Mutating a nanobody against a BON domain protein

The target is a BON domain-containing protein from Flavobacteriaceae.

Target sequence: MKQPLIETQDIQQKIKKAFERSAFIDAENIAVAINDHKVILSGKVHSLSEKNQAERVTFNAPGVYVVKNELEVEY

Starting nanobody, numbered sequentially along the chain: EVQLVESGGGLVEAGGSLRLSCVASGLTSSIHVMAWFRQVPGQEREFVSHIIWKGGSTYYADSVKGRFTISRDNAKNAMYLQMNELKPDDTAVYYCAATSSNVFSRSENDPNLFWGQGTQVTVSS

The two are predicted to dock like this:
Amino acid sequence: MKQPLIETQDIQQKIKKAFERSAFIDAENIAVAINDHKVILSGKVHSLSEKNQAERVTFNAPGVYVVKNELEVEY
Amino acid sequence: EVQLVESGGGLVEAGGSLRLSCVASGLTSSIHVMAWFRQVPGQEREFVSHIIWKGGSTYYADSVKGRFTISRDNAKNAMYLQMNELKPDDTAVYYCAATSSNVFSRSENDPNLFWGQGTQVTVSS
């Protein structure tokens, strides 16, 4: 049985909680913009590992189909 | 509670420039992101650009990248949008928005988003 459609507010809440739970992501300089099922990550992170983890966390949220990862690594 | 007031809109010929301003007041210490949206009557508000308040990182919609520049002045609690190489398609009411959340929705009325009243930009051919 296919899952029901997930509303944008549900996606927003799931991503917010996932970022709050990740010890490796410093979200203070990250913005996550949601347009329907597309999510844009922007801002600055401290490593390529952190950039990749932010993308993985976002894709794991139910209802996210596309992630545009515009995070910049600031070493 | 945050209040936002836009200014700087007007009529300009294609190829021209305008600079929009947005001044925030009230409980501004909680602002995480400020953004510009625009709206043509009968259409949904379209994301234009945002700036992460603390670090100053910026992001632009593809339709304006290279032509528009968002900036901020923390001392004045002000955000700006420098709009260059304006096209008739840029005609819209431009809205300033602010949120205390690092996650926000561009397609729905996010209860953590605060909006200004808008400023009209008209680009003539």

All structures and binding outcomes here are computer predictions, not measurements.

F104→I is predicted to make the nanobody bind the target worse. In the parent sequence, F104 in CDR3 lies against the target's A33 and forms backbone hydrogen bonds with V32 and I34, like neighboring strands in a sheet. Isoleucine could make the same bonds, yet the model cannot place the mutant reliably. The broad, flat ring may help hold this pairing together.

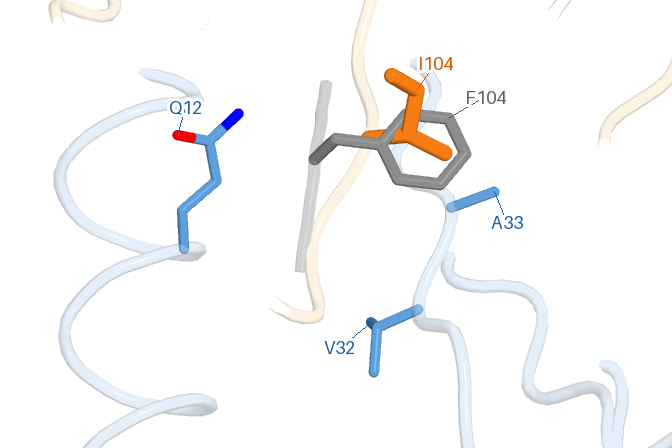
F104→I near the target's Q12, V32 and A33, with the old side chain in gray, the new one in orange and target residues in blue. Here and below, any dashes link polar atoms that lie close in one sampled model; the discussion ignores those that don't recur across predictions.

When G55→Y + S57→N is introduced into the parent sequence, predicted binding declines. Both positions are in CDR2, where G55 grazes the target's N29 and S57 rests against G43. The mutant has no dependable bound structure. Larger side chains may crowd this close approach, though either mutation could be responsible.

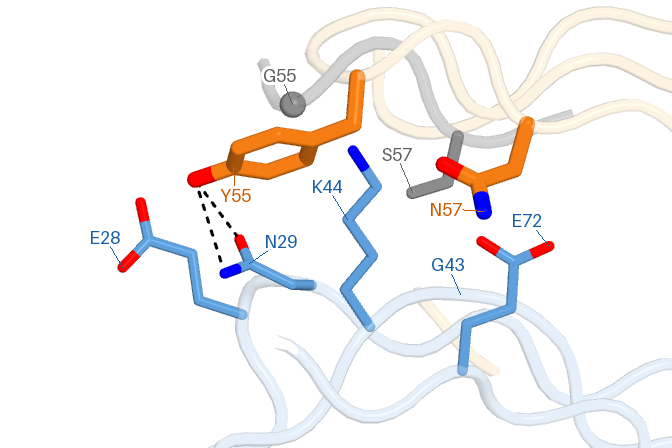
G55→Y + S57→N near the target's E28, N29, G43 and K44.

From what the model says, F104→R likely diminishes binding a great deal, and the mutant settles into no clear position. Arginine puts a flexible, charged chain where the ring covered the target's small, nonpolar A33, which is probably a poor chemical match.

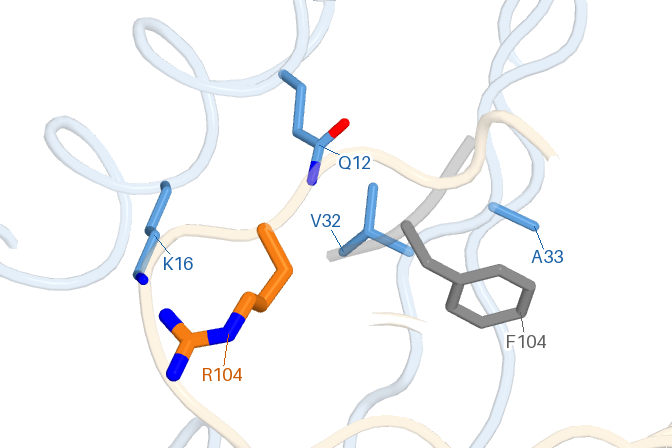
F104→R, laid onto the parent's pose, near the target's Q12, K16, V32 and A33.

Y59→V + V103→E makes the nanobody bind much worse in the prediction. Y59 in CDR2 lies across the target's I40, S42 and E70 and hydrogen-bonds to K68. V103 in CDR3 nestles among the target's Q12, I15 and K16 on a helix and V32 and I34 on a strand. With no trustworthy structure for the mutant, we can only infer that shrinking the first side chain, charging the second, or both, undoes a close fit.

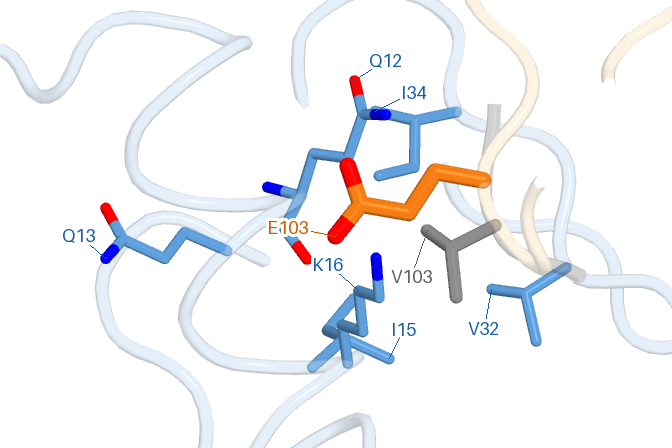
V103→E, laid onto the parent's pose, near the target's Q12, I15, K16, V32 and I34.

With F104→T in the parent sequence, predicted binding drops sharply, and the model again cannot dock the nanobody with confidence. Small, polar threonine offers the target's A33 little cover. Since isoleucine and arginine also fall short, the position seems to favor a large nonpolar surface, even though its hydrogen bonds come from the backbone.

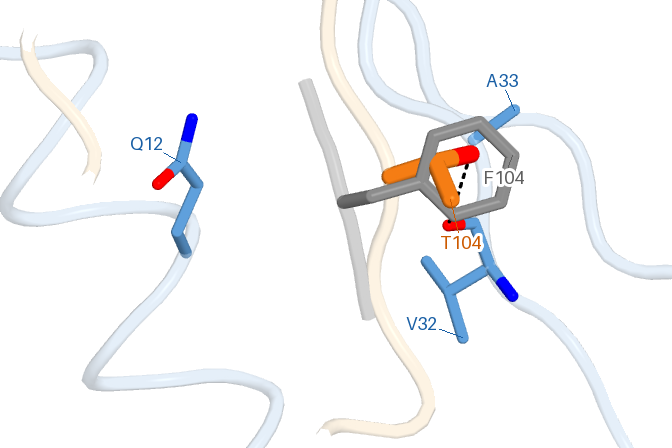
F104→T near the target's Q12, V32 and A33.

The model suggests that K54→Q + D110→R greatly weakens binding. In the parent, K54 in CDR2 forms a salt bridge with the target's E28, and D110 in CDR3 hydrogen-bonds to the target's Q12. Glutamine cannot form that salt bridge, and arginine reverses the charge at 110. The mutant's placement is uncertain, and the two effects cannot be separated.

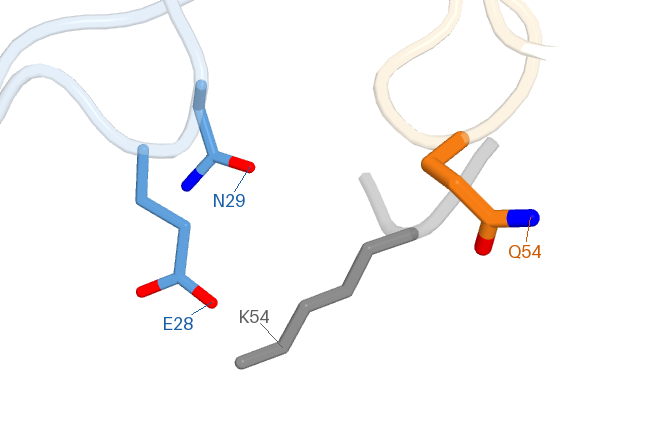
K54→Q beside the target's E28 and N29.

N102→P is expected to make the nanobody bind better, and this mutant becomes the parent sequence. Both residues make a backbone hydrogen bond with the target's V32, so the contacts do not explain the gain. Proline restricts backbone motion and may hold CDR3 in a shape suited to pairing with the target's strand.

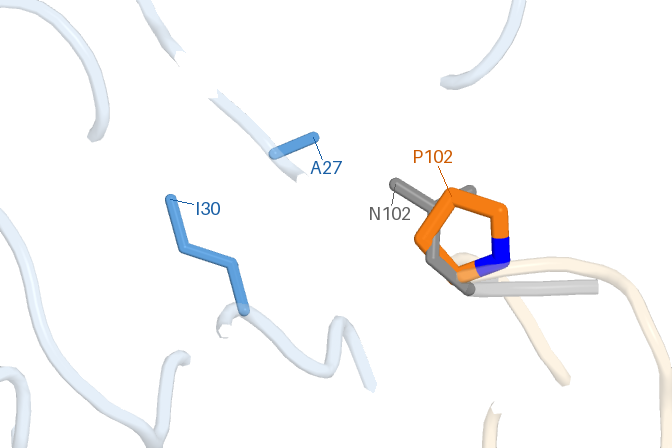
N102→P near the target's A27 and I30.

When V103→A + N112→Q goes into this new parent, computed binding declines. Alanine keeps the backbone hydrogen bond to the target's Q12 and still touches V32, but loses valine's snug contact with Q12, I15, K16 and I34. Elsewhere, the nanobody's F104 picks up the target's V32, while Y59 loses its bond to K68. CDR3 position 112 only brushes the target before and after, so an underfilled pocket at 103 is the likelier cause, though it is not tested alone.

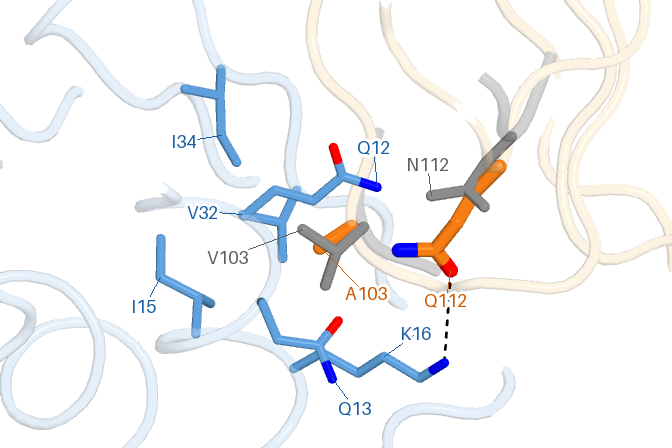
V103→A + N112→Q near the target's Q12, I15, K16, V32 and I34.

According to the model, N109→T likely has little effect on binding, and the parent stays as it is. N109 in CDR3 only skims the target's Q9, and threonine makes no consistent contact. There seems to be little here to lose.

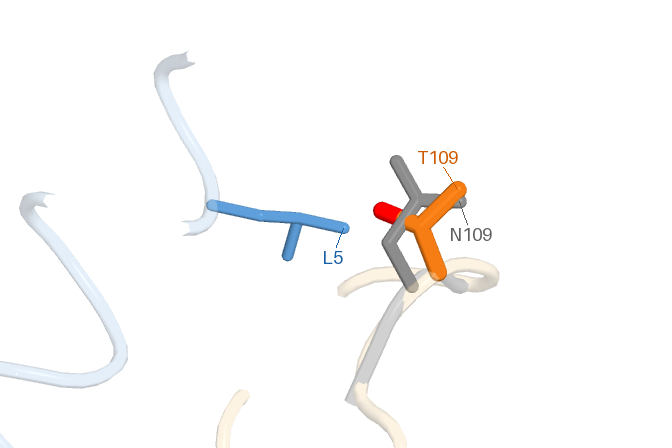
N109→T near the target's L5.

R106→I makes the nanobody a better predicted binder and is carried forward. This CDR3 residue keeps its backbone pairing with the target's I34, while its side-chain contact shifts from A33 to N35. The neighboring S107 now meets the target's N35 and hydrogen-bonds to the backbone of D36, and the framework's D62 regains a salt bridge with the target's K68 that the starting design had. Branched isoleucine favors an extended backbone, which may help the loop follow the target's strand farther.

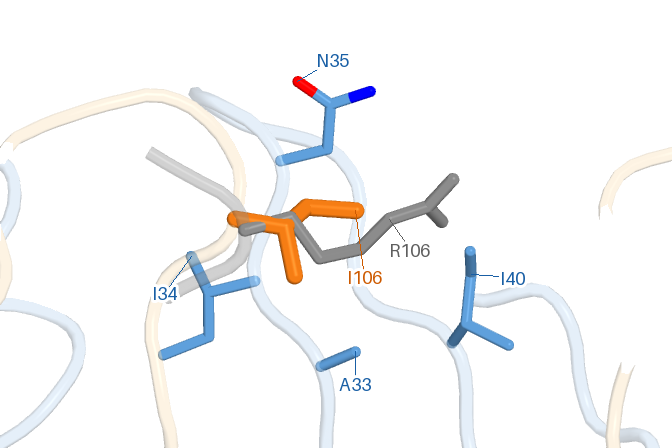
R106→I near the target's A33, I34, N35 and I40.

When Y59→G + S107→Y is introduced into the parent sequence, predicted binding falls steeply. Glycine gives up everything Y59 did with the target's I40, S42, K68 and E70. Y107 still bonds to the backbone of the target's D36 and leans on that residue, but loses serine's other hydrogen bond to D36 and its contact with N35. The nanobody's E108 also leaves the target's T8. Removing the ring at 59 looks costly, but the bulk at 107 may share the blame.

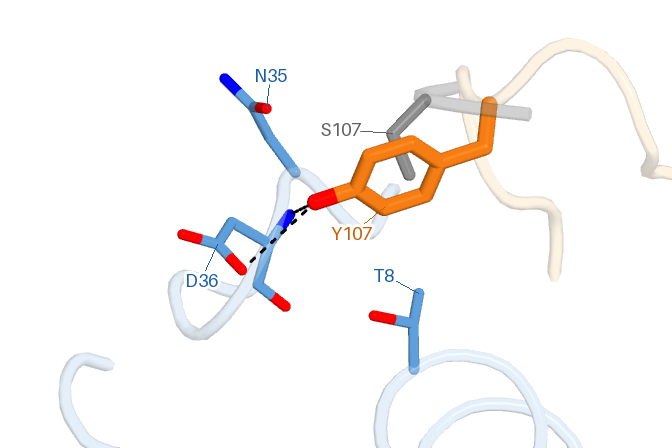
S107→Y, with the parent laid onto the mutant's pose, near the target's T8, N35 and D36.

By the model's account, D110→N likely diminishes binding. Asparagine still hydrogen-bonds to the target's Q12, but the backbone bond to Q12 passes from the nanobody's V103 to S105, and F104 gains contact with the target's V32. Farther away, the nanobody's Y59 and D62 both let go of the target's K68. The two side chains are nearly the same shape, so aspartate's charge may help seat the loop.

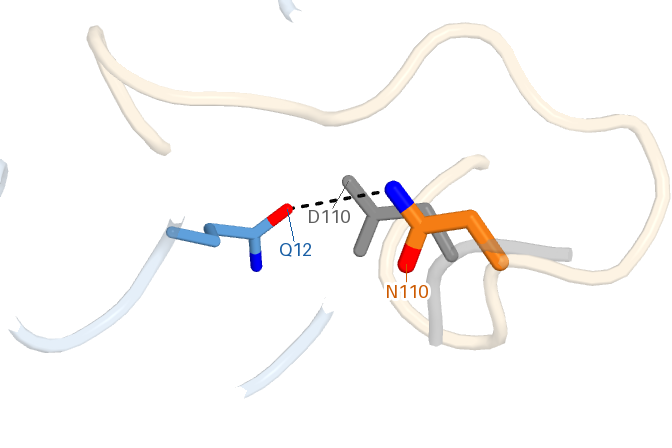
D110→N beside the target's Q12.

P102→Q + V103→E is predicted to make the nanobody bind worse. Q102 keeps its contacts with the target's A27 and V32 and adds a hydrogen bond to the A27 backbone. E103 keeps the backbone bond to the target's Q12 and still meets K16 and V32, but no longer fits against Q12, I15 and I34. A charge probably suits this partly nonpolar pocket poorly, although the loss of proline could also matter.

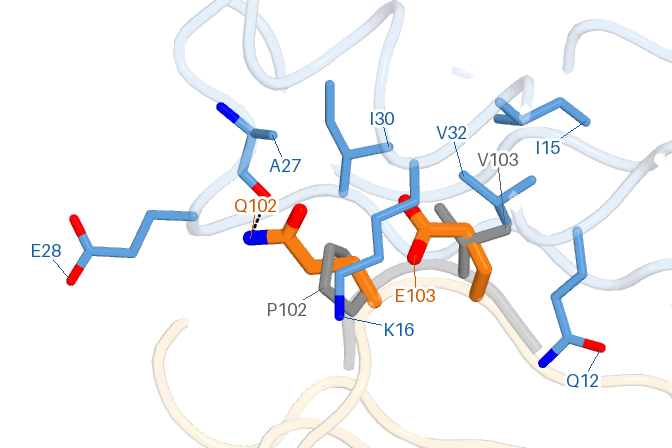
P102→Q + V103→E near the target's Q12, I15, K16, A27 and V32.

When P102→F + N109→Y enters the parent sequence, predicted binding improves, and both mutations are kept. Proline touched the target's A27, whereas phenylalanine spans K16, F19, A27 and V32, with the backbone bond to V32 intact. Y109 makes no lasting contact. The gain comes despite the nanobody's H50, D62 and V103 losing their respective contacts with the target's A31, K68 and I15. Burying the new ring in a largely nonpolar patch is the plausible reason, though neither mutation is tried alone.

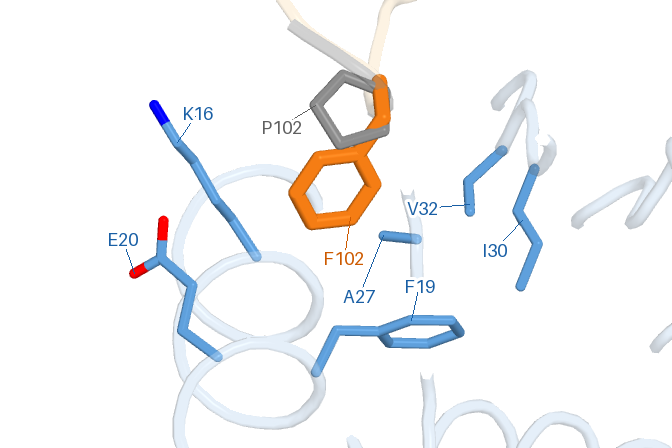
P102→F near the target's K16, F19, A27 and V32.

The model indicates that G55→R likely weakens binding. In this parent, G55 makes a backbone hydrogen bond to the target's N29. Arginine instead lies against E28 and N29 and forms a salt bridge with E28, but the nanobody's K54 loses its own hold on E28, and I52 slips off the target's I30. New contacts from the nanobody's S57 to N29 and F104 to V32 do not compensate. The added salt bridge seems merely to replace an existing one while disturbing CDR2.

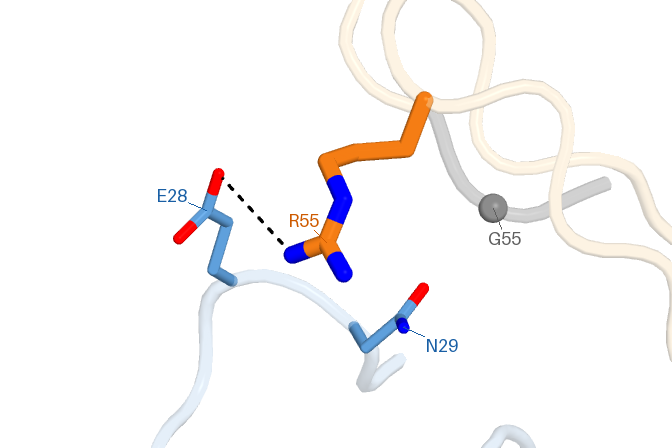
G55→R beside the target's E28 and N29.

S107→N leaves the nanobody binding about the same in the prediction, so it is not adopted. Asparagine keeps the contact with the target's N35 and the bond to the D36 backbone, trading serine's other hydrogen bond for close contact with D36. Nearby, the nanobody's S105 gains a bond to the target's Q12, and I106 loses a contact it had made with A33. These exchanges appear to cancel.

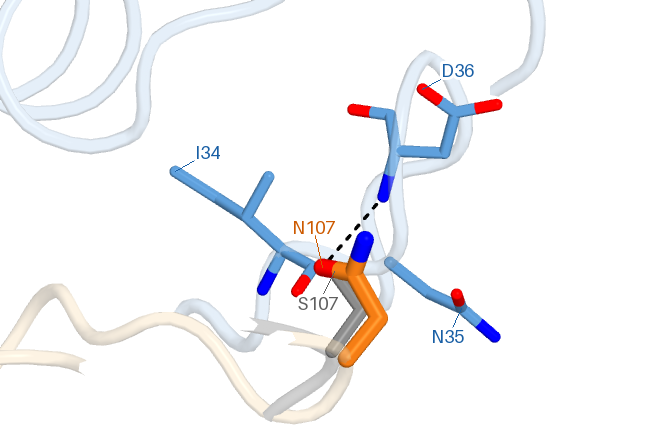
S107→N near the target's I34, N35 and D36.

Once F102→P + I106→L is introduced into the parent sequence, computed binding declines. Both positions keep their backbone bonds, but proline gives up the ring's contacts with the target's K16, F19, A27 and V32, and leucine touches A33 without reaching N35. The nanobody's S107 loses its bond to the target's D36 backbone, while V103 and P111 gain contacts with the target's I15 and Q9. The result fits a useful role for both F102 and I106, without showing how much each contributes.

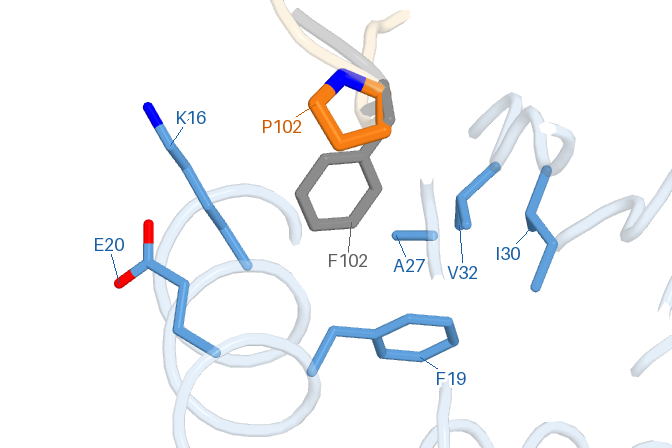
F102→P near the target's K16, F19, A27 and V32.

Going by the model, I52→V likely makes little difference to binding, and the parent keeps isoleucine. The shorter CDR2 side chain still meets the target's N29 and A31 but misses I30. Meanwhile, the nanobody's H50 regains the target's A31, and G55 makes a backbone bond to K44. The loop seems able to adjust around either branched, nonpolar residue.

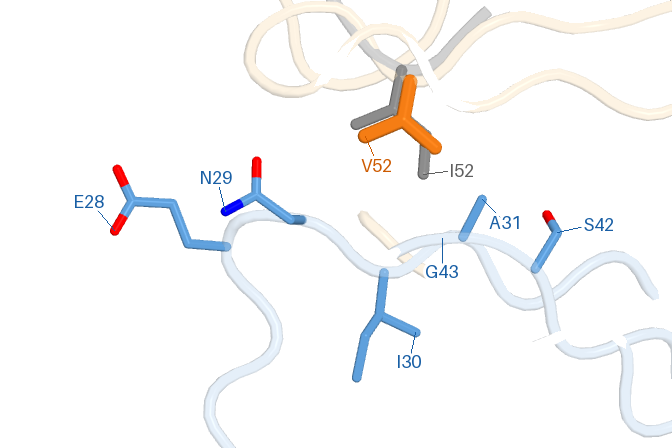
I52→V near the target's N29, I30 and A31.

Y59→F is expected to make the nanobody bind much as before, and the parent is unchanged. Without the hydroxyl, the hydrogen bond to the target's K68 and the contact with S42 disappear, but the ring still lies on I40 and E70. This suggests that the ring matters more than the hydrogen bond, in keeping with the large declines in the double mutants that put valine or glycine here.

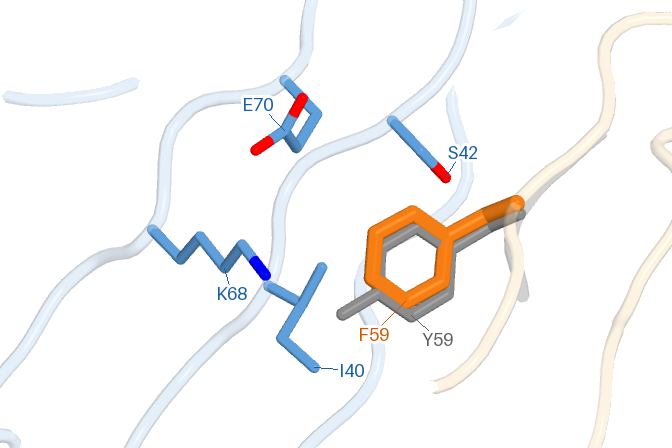
Y59→F near the target's I40, S42, K68 and E70.

The best design overall carries N102→F (by way of proline) + R106→I + N109→Y, all in CDR3. It is predicted to bind far better than the starting nanobody, and the model is confident about its interface.

Final sequence: EVQLVESGGGLVEAGGSLRLSCVASGLTSSIHVMAWFRQVPGQEREFVSHIIWKGGSTYYADSVKGRFTISRDNAKNAMYLQMNELKPDDTAVYYCAATSSFVFSISEYDPNLFWGQGTQVTVSS

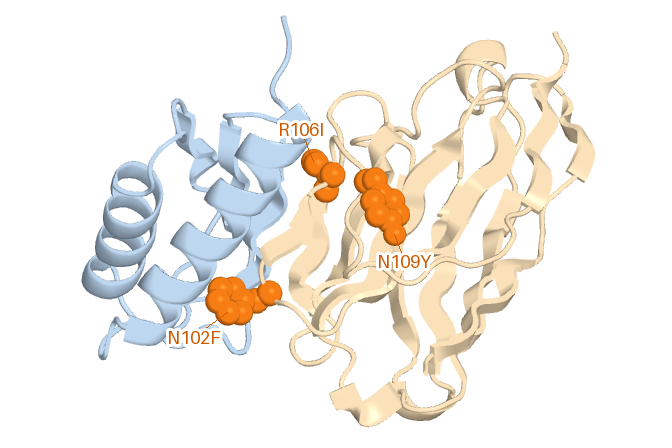
The whole final complex, with the target in pale blue, the nanobody in pale orange and the side chains that differ from the start as orange spheres.

For this target, the predictions favor a CDR3 that pairs its backbone with the strand at V32 and I34 and covers the surrounding surface with nonpolar side chains. That means an aromatic ring at nanobody position 102 for the target's patch around F19, valine at 103 between helix and strand, phenylalanine at 104 over A33, and isoleucine at 106 beside A33 and N35. Beyond these, they favor a small polar residue at 107 to reach the target's D36 and aspartate at 110 facing Q12. Position 109 makes little contact and appears tolerant.

In CDR2, the predictions favor an aromatic ring at 59 over the target's I40 and E70, isoleucine or valine at 52, and glycine at 55, with K54 left to pair with the target's E28. They argue against replacing F104 and against enlarging G55. On the weaker evidence of double mutants, they also argue against shrinking or charging V103 and against removing the ring at 59. A new hydrogen bond or salt bridge is not enough to raise predicted binding when it comes at the expense of contacts already in place.